# Minibinder variants against a Bacteroidales phosphatase-domain protein

The target was the tyrosine specific protein phosphatases domain-containing protein from Bacteroidales incertae sedis.

Target sequence (possibly a single domain): MMVQIHTLSVADFKHTMRNNDLYDSTIESMPELAVISIGNSFDDFDPDDIFSNGPSSRWFALRHRNVLNMTFDDITSPEKWQLLSQFGNSGHSDDSSGNASAEKDYVLFDHGMAREIADFVDANHEARTWIVHCSAGISRSGAVSRWLKDWLKFKYGIDAVNVDGKYAIPNSHVLSELNRMFY

Starting binder: GGKVKITKKQKIEQLMLLRRDFKKSLKANLKVYKYFQKVSHELADRMFKIIIKDTKLFIMSVEYILE

Computed backbone of the complex, before any changes:
Amino acid sequence: MMVQIHTLSVADFKHTMRNNDLYDSTIESMPELAVISIGNSFDDFDPDDIFSNGPSSRWFALRHRNVLNMTFDDITSPEKWQLLSQFGNSGHSDDSSGNASAEKDYVLFDHGMAREIADFVDANHEARTWIVHCSAGISRSGAVSRWLKDWLKFKYGIDAVNVDGKYAIPNSHVLSELNRMFY
Amino acid sequence: GGKVKITKKQKIEQLMLLRRDFKKSLKANLKVYKYFQKVSHELADRMFKIIIKDTKLFIMSVEYILE
Repeated sequence: MMVQIHTLSVADFKHTMRNNDLYDSTIESMPELAVISIGNSFDDFDPDDIFSNGPSSRWFALRHRNVLNMTFDDITSPEKWQLLSQFGNSGHSDDSSGNASAEKDYVLFDHGMAREIADFVDANHEARTWIVHCSAGISRSGAVSRWLKDWLKFKYGIDAVNVDGKYAIPNSHVLSELNRMFY
Repeated sequence: GGKVKITKKQKIEQLMLLRRDFKKSLKANLKVYKYFQKVSHELADRMFKIIIKDTKLFIMSVEYILE
């Protein structure tokens, strides 16, 4: 009866996919599942690491109607983004720390990404189980999972439950952009 | 559906990820803060407030995992 929403860290996501034999070759045979996989804009050193969540370590590499791969970083506000951009323009953004990806190269969640998520959810609104993950499974995925429950109820009258009984601590910028879809 | 049971190992993994991401972010943000201190007290103050907010969110996230 109740649709289930799972909000997972990248490690828990990979364990879940592996333990349930969910790969590129099998996922489309499971239309009752829908996956929103939120990756970082940057790669980790070892893409095979269970903690890796960059472009080279996507669990689902192929396109599937019931899988959405999104890339955006955990940036909490447009103001933070603006300040990081001002620093980047100063010529002092590169340092000896070995961080080749300056903060200005990170991807801020925007309205177009919110539309893409909403379109994916609309196309898959009859899914019985939603799996939403980011790196830690708290901020980015928490925002998407919270919005997802509200969207399914508002637009389709579908009751859903977060399986852990709580939403994580949603990224307020991501949630704000997603909530604009209601207006 | 039954409850998803989070093992002690999974909580540790989640904390390791959270700590790693926060350390990287804090290092980058402190570098920005130090630069702004040299050029604009207004920008430095705004950046400091963001660092404090991010730190509070990190602490809340740790508490969430540990509950």

All structures and binding outcomes here were computed, not measured.

## 1. A28S

In the binder's first helix, A28 rested against target E103. Serine was predicted to be beneficial, and this variant became the current lead. S28 hydrogen-bonded to E103, suggesting that a hydroxyl suited this acidic neighbor better than a methyl group. Elsewhere, binder V4 lost contact with target V163.

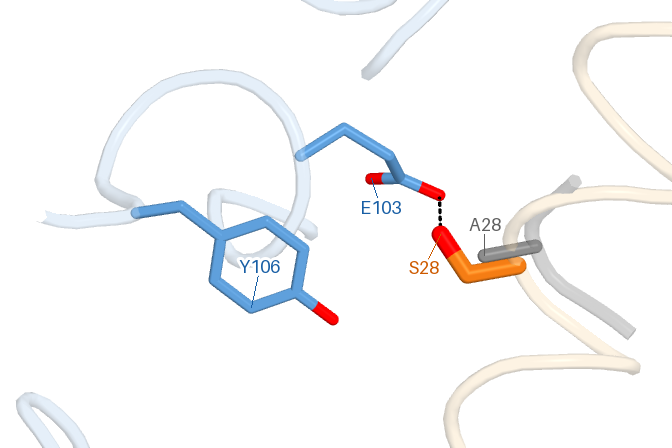
A28S near target E103 and Y106, with the old side chain gray, the new one orange and target residues blue. Only one of the repeated predictions is pictured each time, with dashes for its possible hydrogen bonds; the text follows the consensus of the predictions, so the two can differ.

## 2. Y64D

Y64, near the end of the binder's second helix, lay against target A168. With aspartate, the modelled interaction got weaker, and the mutation was dropped. D64 only grazed target K166, A168 and I169, while binder Q10 lost its hold on target D12. A short, charged side chain probably could not cover this loop as the ring had.

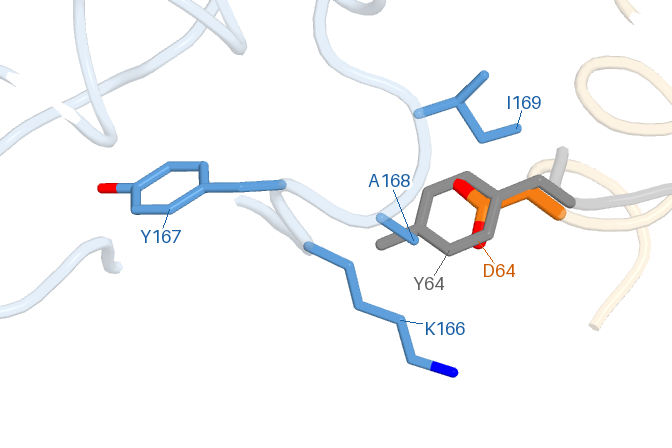
Y64D beside target K166, Y167, A168 and I169.

## 3. D21H+N29Q+Y35Q

In the first helix, D21 hydrogen-bonded to target S135, N29 brushed target K80 and L84, and Y35 contacted target F87, S90 and H92. The combination brought a large predicted loss and was discarded. The binder could not be placed reliably. Losing the hydrogen bond or the aromatic packing may have mattered, but neither was tested alone.

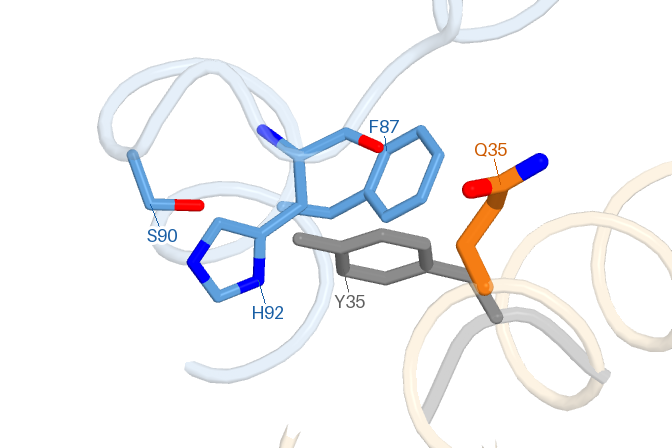
Y35Q with target F87, S90 and H92.

## 4. I65D

I65, at the end of the second helix, touched target I138. Aspartate was predicted to be deleterious, so the current lead stood. D65 found no stable partner, and new contacts from binder V4, L18 and L57 did not compensate. The likely cost was exchanging hydrophobic packing for a charge beside a nonpolar side chain.

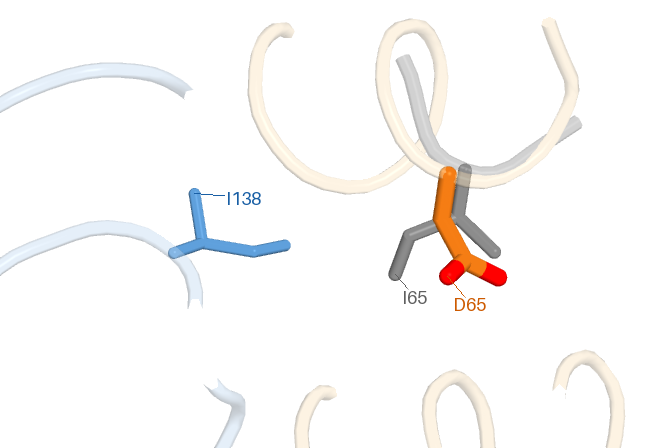
I65D next to target I138.

## 5. S28Y

This mutation replaced the serine that hydrogen-bonded to target E103. The predicted effect was neutral, and serine stayed. Y28 lay against target L84, F87 and Y106 instead, so broader packing may have offset the missing hydrogen bond.

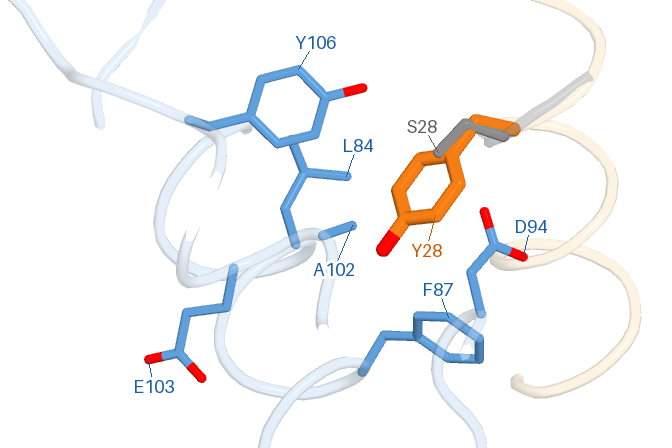
S28Y among target L84, F87, E103 and Y106.

## 6. E13L+L18A+M47H

Binder E13 hydrogen-bonded to target H15 and touched target F51, close to the like charge of target D12. L18, also in the first helix, skimmed target A136, while M47 in the second met target L83. The modelled interaction became much weaker, and the variant was rejected. No dependable binding geometry emerged, leaving the cause unresolved. Removing a hydrogen bond while putting a polar ring beside a leucine may have outweighed any relief of charge repulsion.

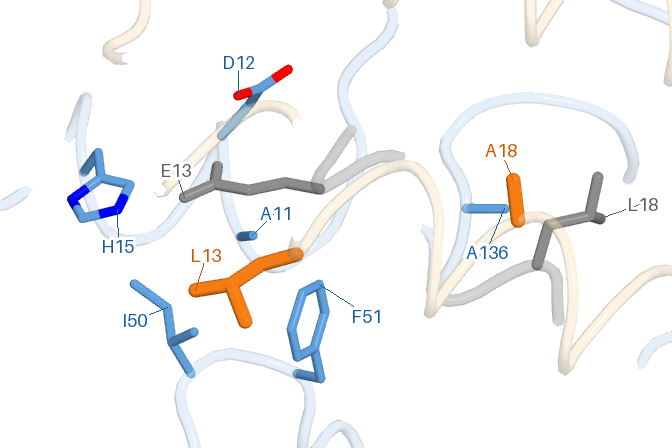
E13L and L18A with target D12, H15, F51 and A136.

## 7. I6K

I6, in the binder's N-terminal loop, had no consistent contact with the target. Lysine gave a predicted gain and joined A28S in the current lead. K6 formed a salt bridge with target D12, which plausibly anchored the loop. Binder K3, V4 and S61 also picked up contacts with target G165, V163 and I138, respectively, although binder Q10 let go of target D12.

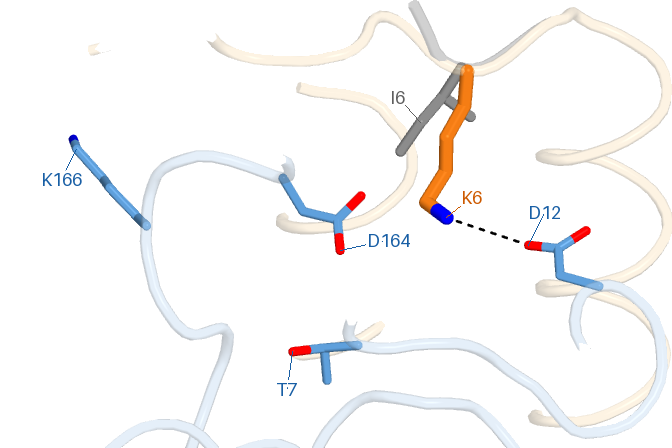
I6K near target T7, D12, D164 and K166.

## 8. V4I

In the same loop, V4 touched target V163 and shared a backbone hydrogen bond with it. Isoleucine left predicted binding essentially unchanged and was not kept. Both interactions persisted, and binder Q10 regained contact with target D12. Backbone pairing probably had little to gain from a slightly larger side chain.

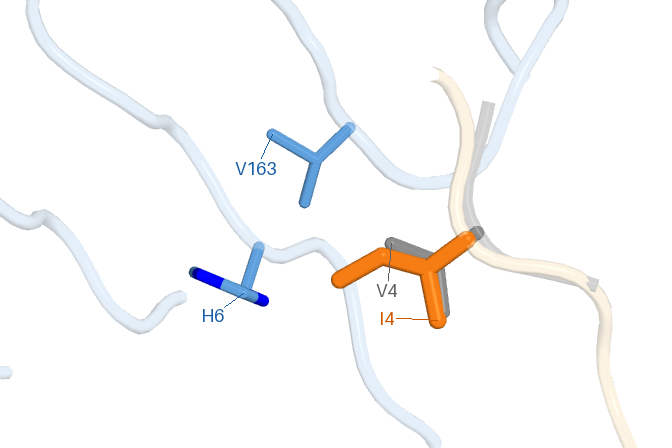
V4I alongside target H6 and V163.

## 9. V32F+M60V+Y64D

V32 in the first helix contacted target F87; in the second, M60 met target I169 and Y64 covered target I138 and A168. A large predicted loss ruled this variant out. F32 shifted to target L84 and E103, V60 stayed on target I169, and D64 touched target Y167. Binder K31, Y35 and S61 also lost packing. Y64D likely contributed, given its result in variant 2, but the individual effects could not be separated.

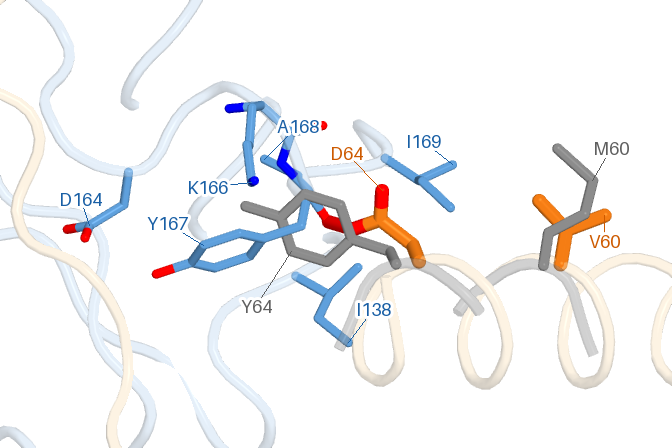
Y64D and M60V with target I138, Y167, A168 and I169.

## 10. L17V

L17, in the first helix, nestled against target V10 and F51. Valine was predicted to be neutral, and the current lead kept leucine. V17 touched target F51, S135 and A136, suggesting that a smaller nonpolar residue could still serve this patch.

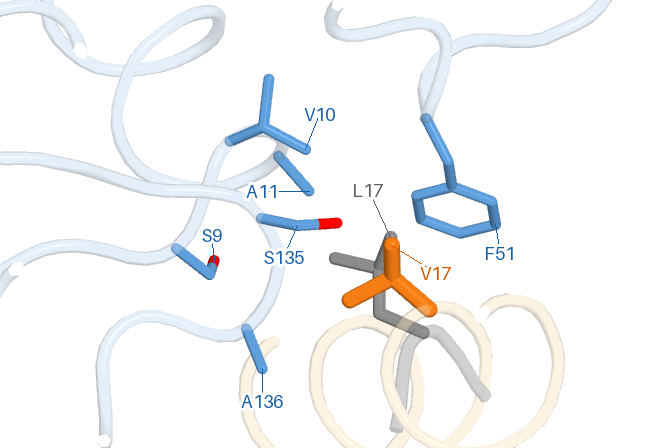
L17V among target V10, F51, S135 and A136.

## 11. M60S

Binder M60 leaned on target I169. With serine, the modelled interaction was about as strong as before, and the mutation was not adopted. S60 hardly reached I169, so the methionine's packing there probably contributed little.

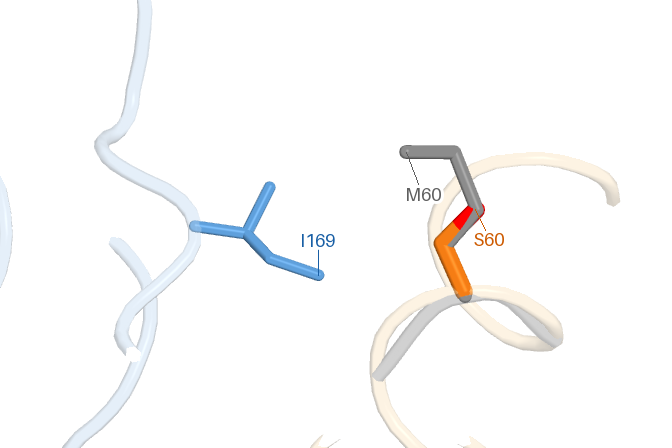
M60S beside target I169.

## 12. K31R+F36M+R46L

In the first helix, K31 touched target F87 and F36 spanned target L83 and F87. R46, in the second, contacted target L83 and formed a salt bridge with target E79. Together the mutations were predicted to be neutral, leaving the current lead in place. R31 met target H92 and paired with target E103, M36 preserved the old packing, and L46 retained only L83. Binder R20 gained a hydrogen bond to target S135, while binder Y35 and M47 lost contacts. The new salt bridge may have balanced the lost one.

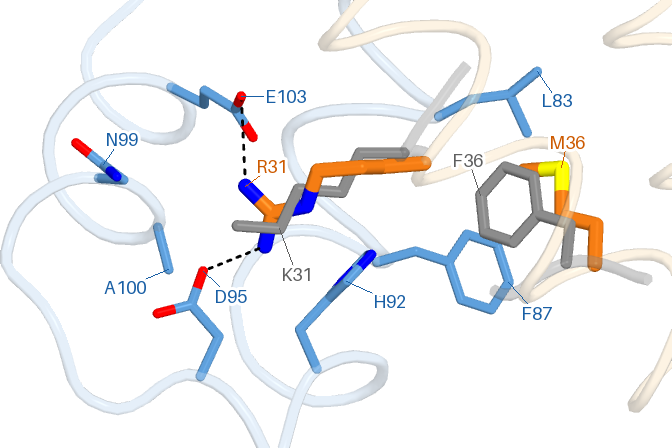
K31R and F36M with target L83, F87, H92 and E103.

## 13. K24R+K31R+F36L

Along the first helix, K24 formed a salt bridge with target D44, K31 touched target F87, and F36 contacted target L83 and F87. The modelled interaction got stronger, and all three mutations entered the current lead. R24 lay against target F42, R31 merely brushed target G88, and L36 stayed on F87. Binder L43 also reached F87, while binder Y35 and R46 lost target H92 and L83, respectively. A better fit around the target's phenylalanines was one possible explanation, though no single mutation could be credited.

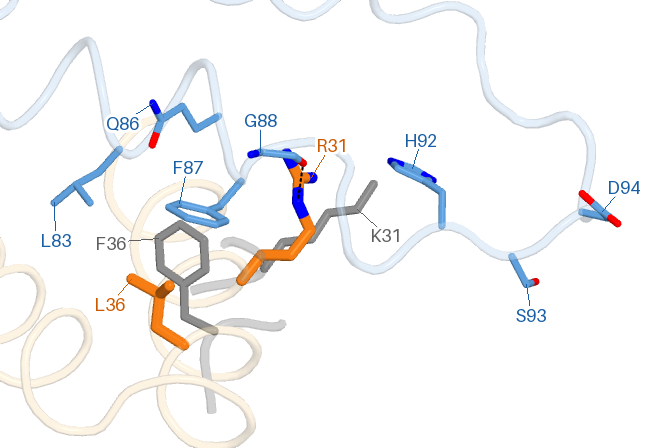
K31R and F36L near target L83, F87 and G88.

## 14. R20K

R20, in the first helix, rested on target F51 and hydrogen-bonded to its backbone. Lysine produced no appreciable predicted change and was set aside. K20 kept the hydrogen bond and exchanged the packing for a salt bridge with target D44, apparently an even trade.

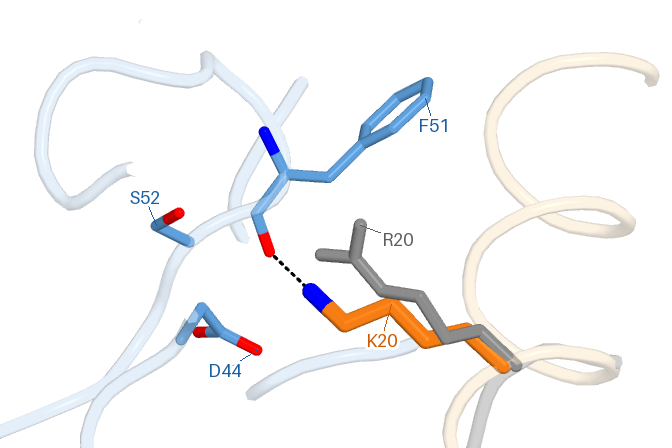
R20K with target D44, F51 and S52.

## 15. L18E

Binder L18 sat against target A136. Glutamate was predicted to be neutral, and leucine remained. E18 made the same contact, perhaps through its methylene groups with the charge left exposed to solvent.

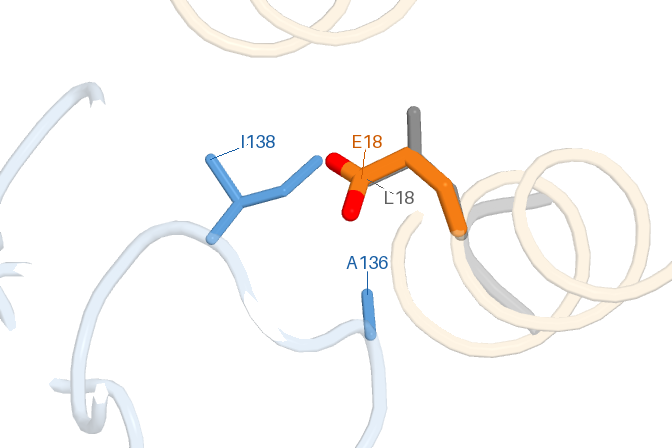
L18E beside target A136 and I138.

## 16. E13D+L18P+R31L

Binder E13 contacted target A11 and F51 and hydrogen-bonded to target H15. Farther along the helix, L18 touched target A136 and R31 grazed target G88. This variant was predicted to be strongly deleterious and was dropped. Its position on the target was too uncertain to assign contacts. Proline may have disrupted the helix, and the shorter aspartate may have fallen short of H15, but neither effect was isolated.

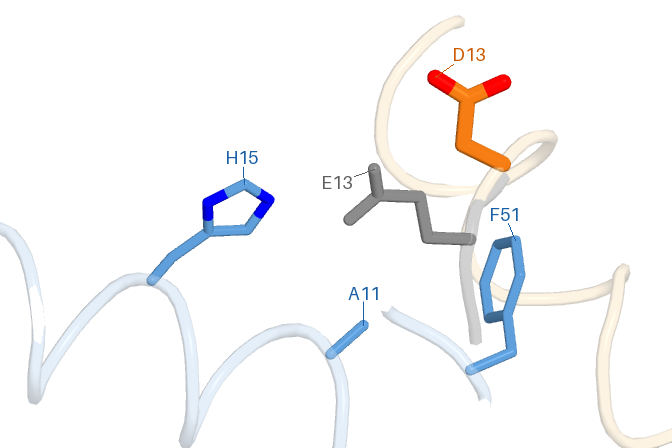
E13D with target A11, H15 and F51.

## 17. L17H

In the current lead, L17 still contacted target V10 and F51. Histidine caused a large predicted loss and was not retained. H17 kept both partners and added target S135 and A136, but binder D21 lost its hydrogen bond to S135 and binder Y64 left target Y167. Since valine had reached S135 and A136 without penalty, the likely problem was burying a bulkier, polar ring.

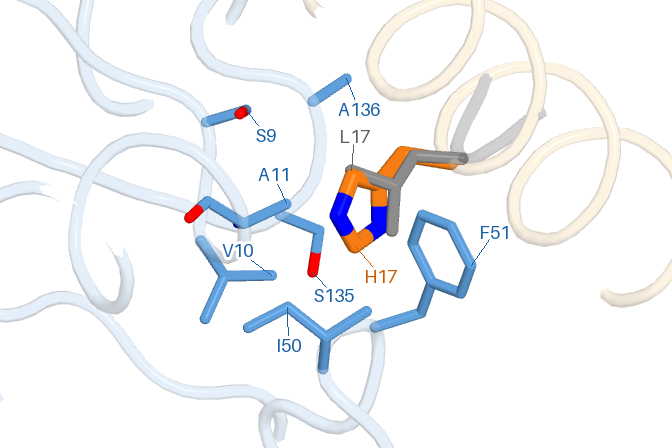
L17H among target V10, F51, S135 and A136.

## The best design and what the predictions favored

Variant 13 ranked highest, carrying I6K+K24R+A28S+K31R+F36L. It showed a large predicted gain over the starting binder, with a confidently modelled interface.

Final sequence: GGKVKKTKKQKIEQLMLLRRDFKRSLKSNLRVYKYLQKVSHELADRMFKIIIKDTKLFIMSVEYILE

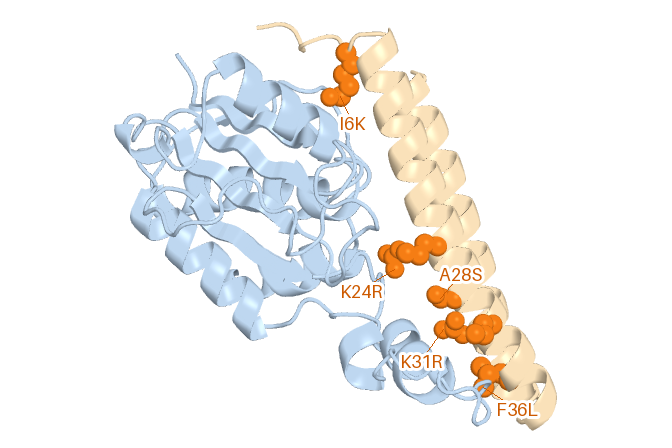
The final complex, with the target pale blue, the binder pale orange and side chains that differ from the start as orange spheres.

The predictions favored nonpolar packing across several target patches. Against target V10 and F51, binder position 17 suited an aliphatic residue, either leucine or valine. Near target I138 and A168, aromatic Y64 and aliphatic I65 were each preferred to aspartate. Binder V32, Y35, L36, L43 and M47 covered the target helix bearing L83, L84 and F87, although their individual contributions were not isolated.

Around these patches, the predictions favored lysine at binder position 6, facing target D12, and serine or tyrosine over alanine at 28. In the final model, S28 hydrogen-bonded to target Y106 rather than E103. Either arginine or lysine served at binder position 20. Hydrogen bonds from binder E13 to target H15 and from binder D21 to target S135 looked worth preserving, though that evidence was indirect.

Binder positions 4, 18 and 60 tolerated isoleucine, glutamate and serine, respectively. The predictions argued against histidine at 17, aspartate at 64 or 65 and, less certainly, proline within the first helix.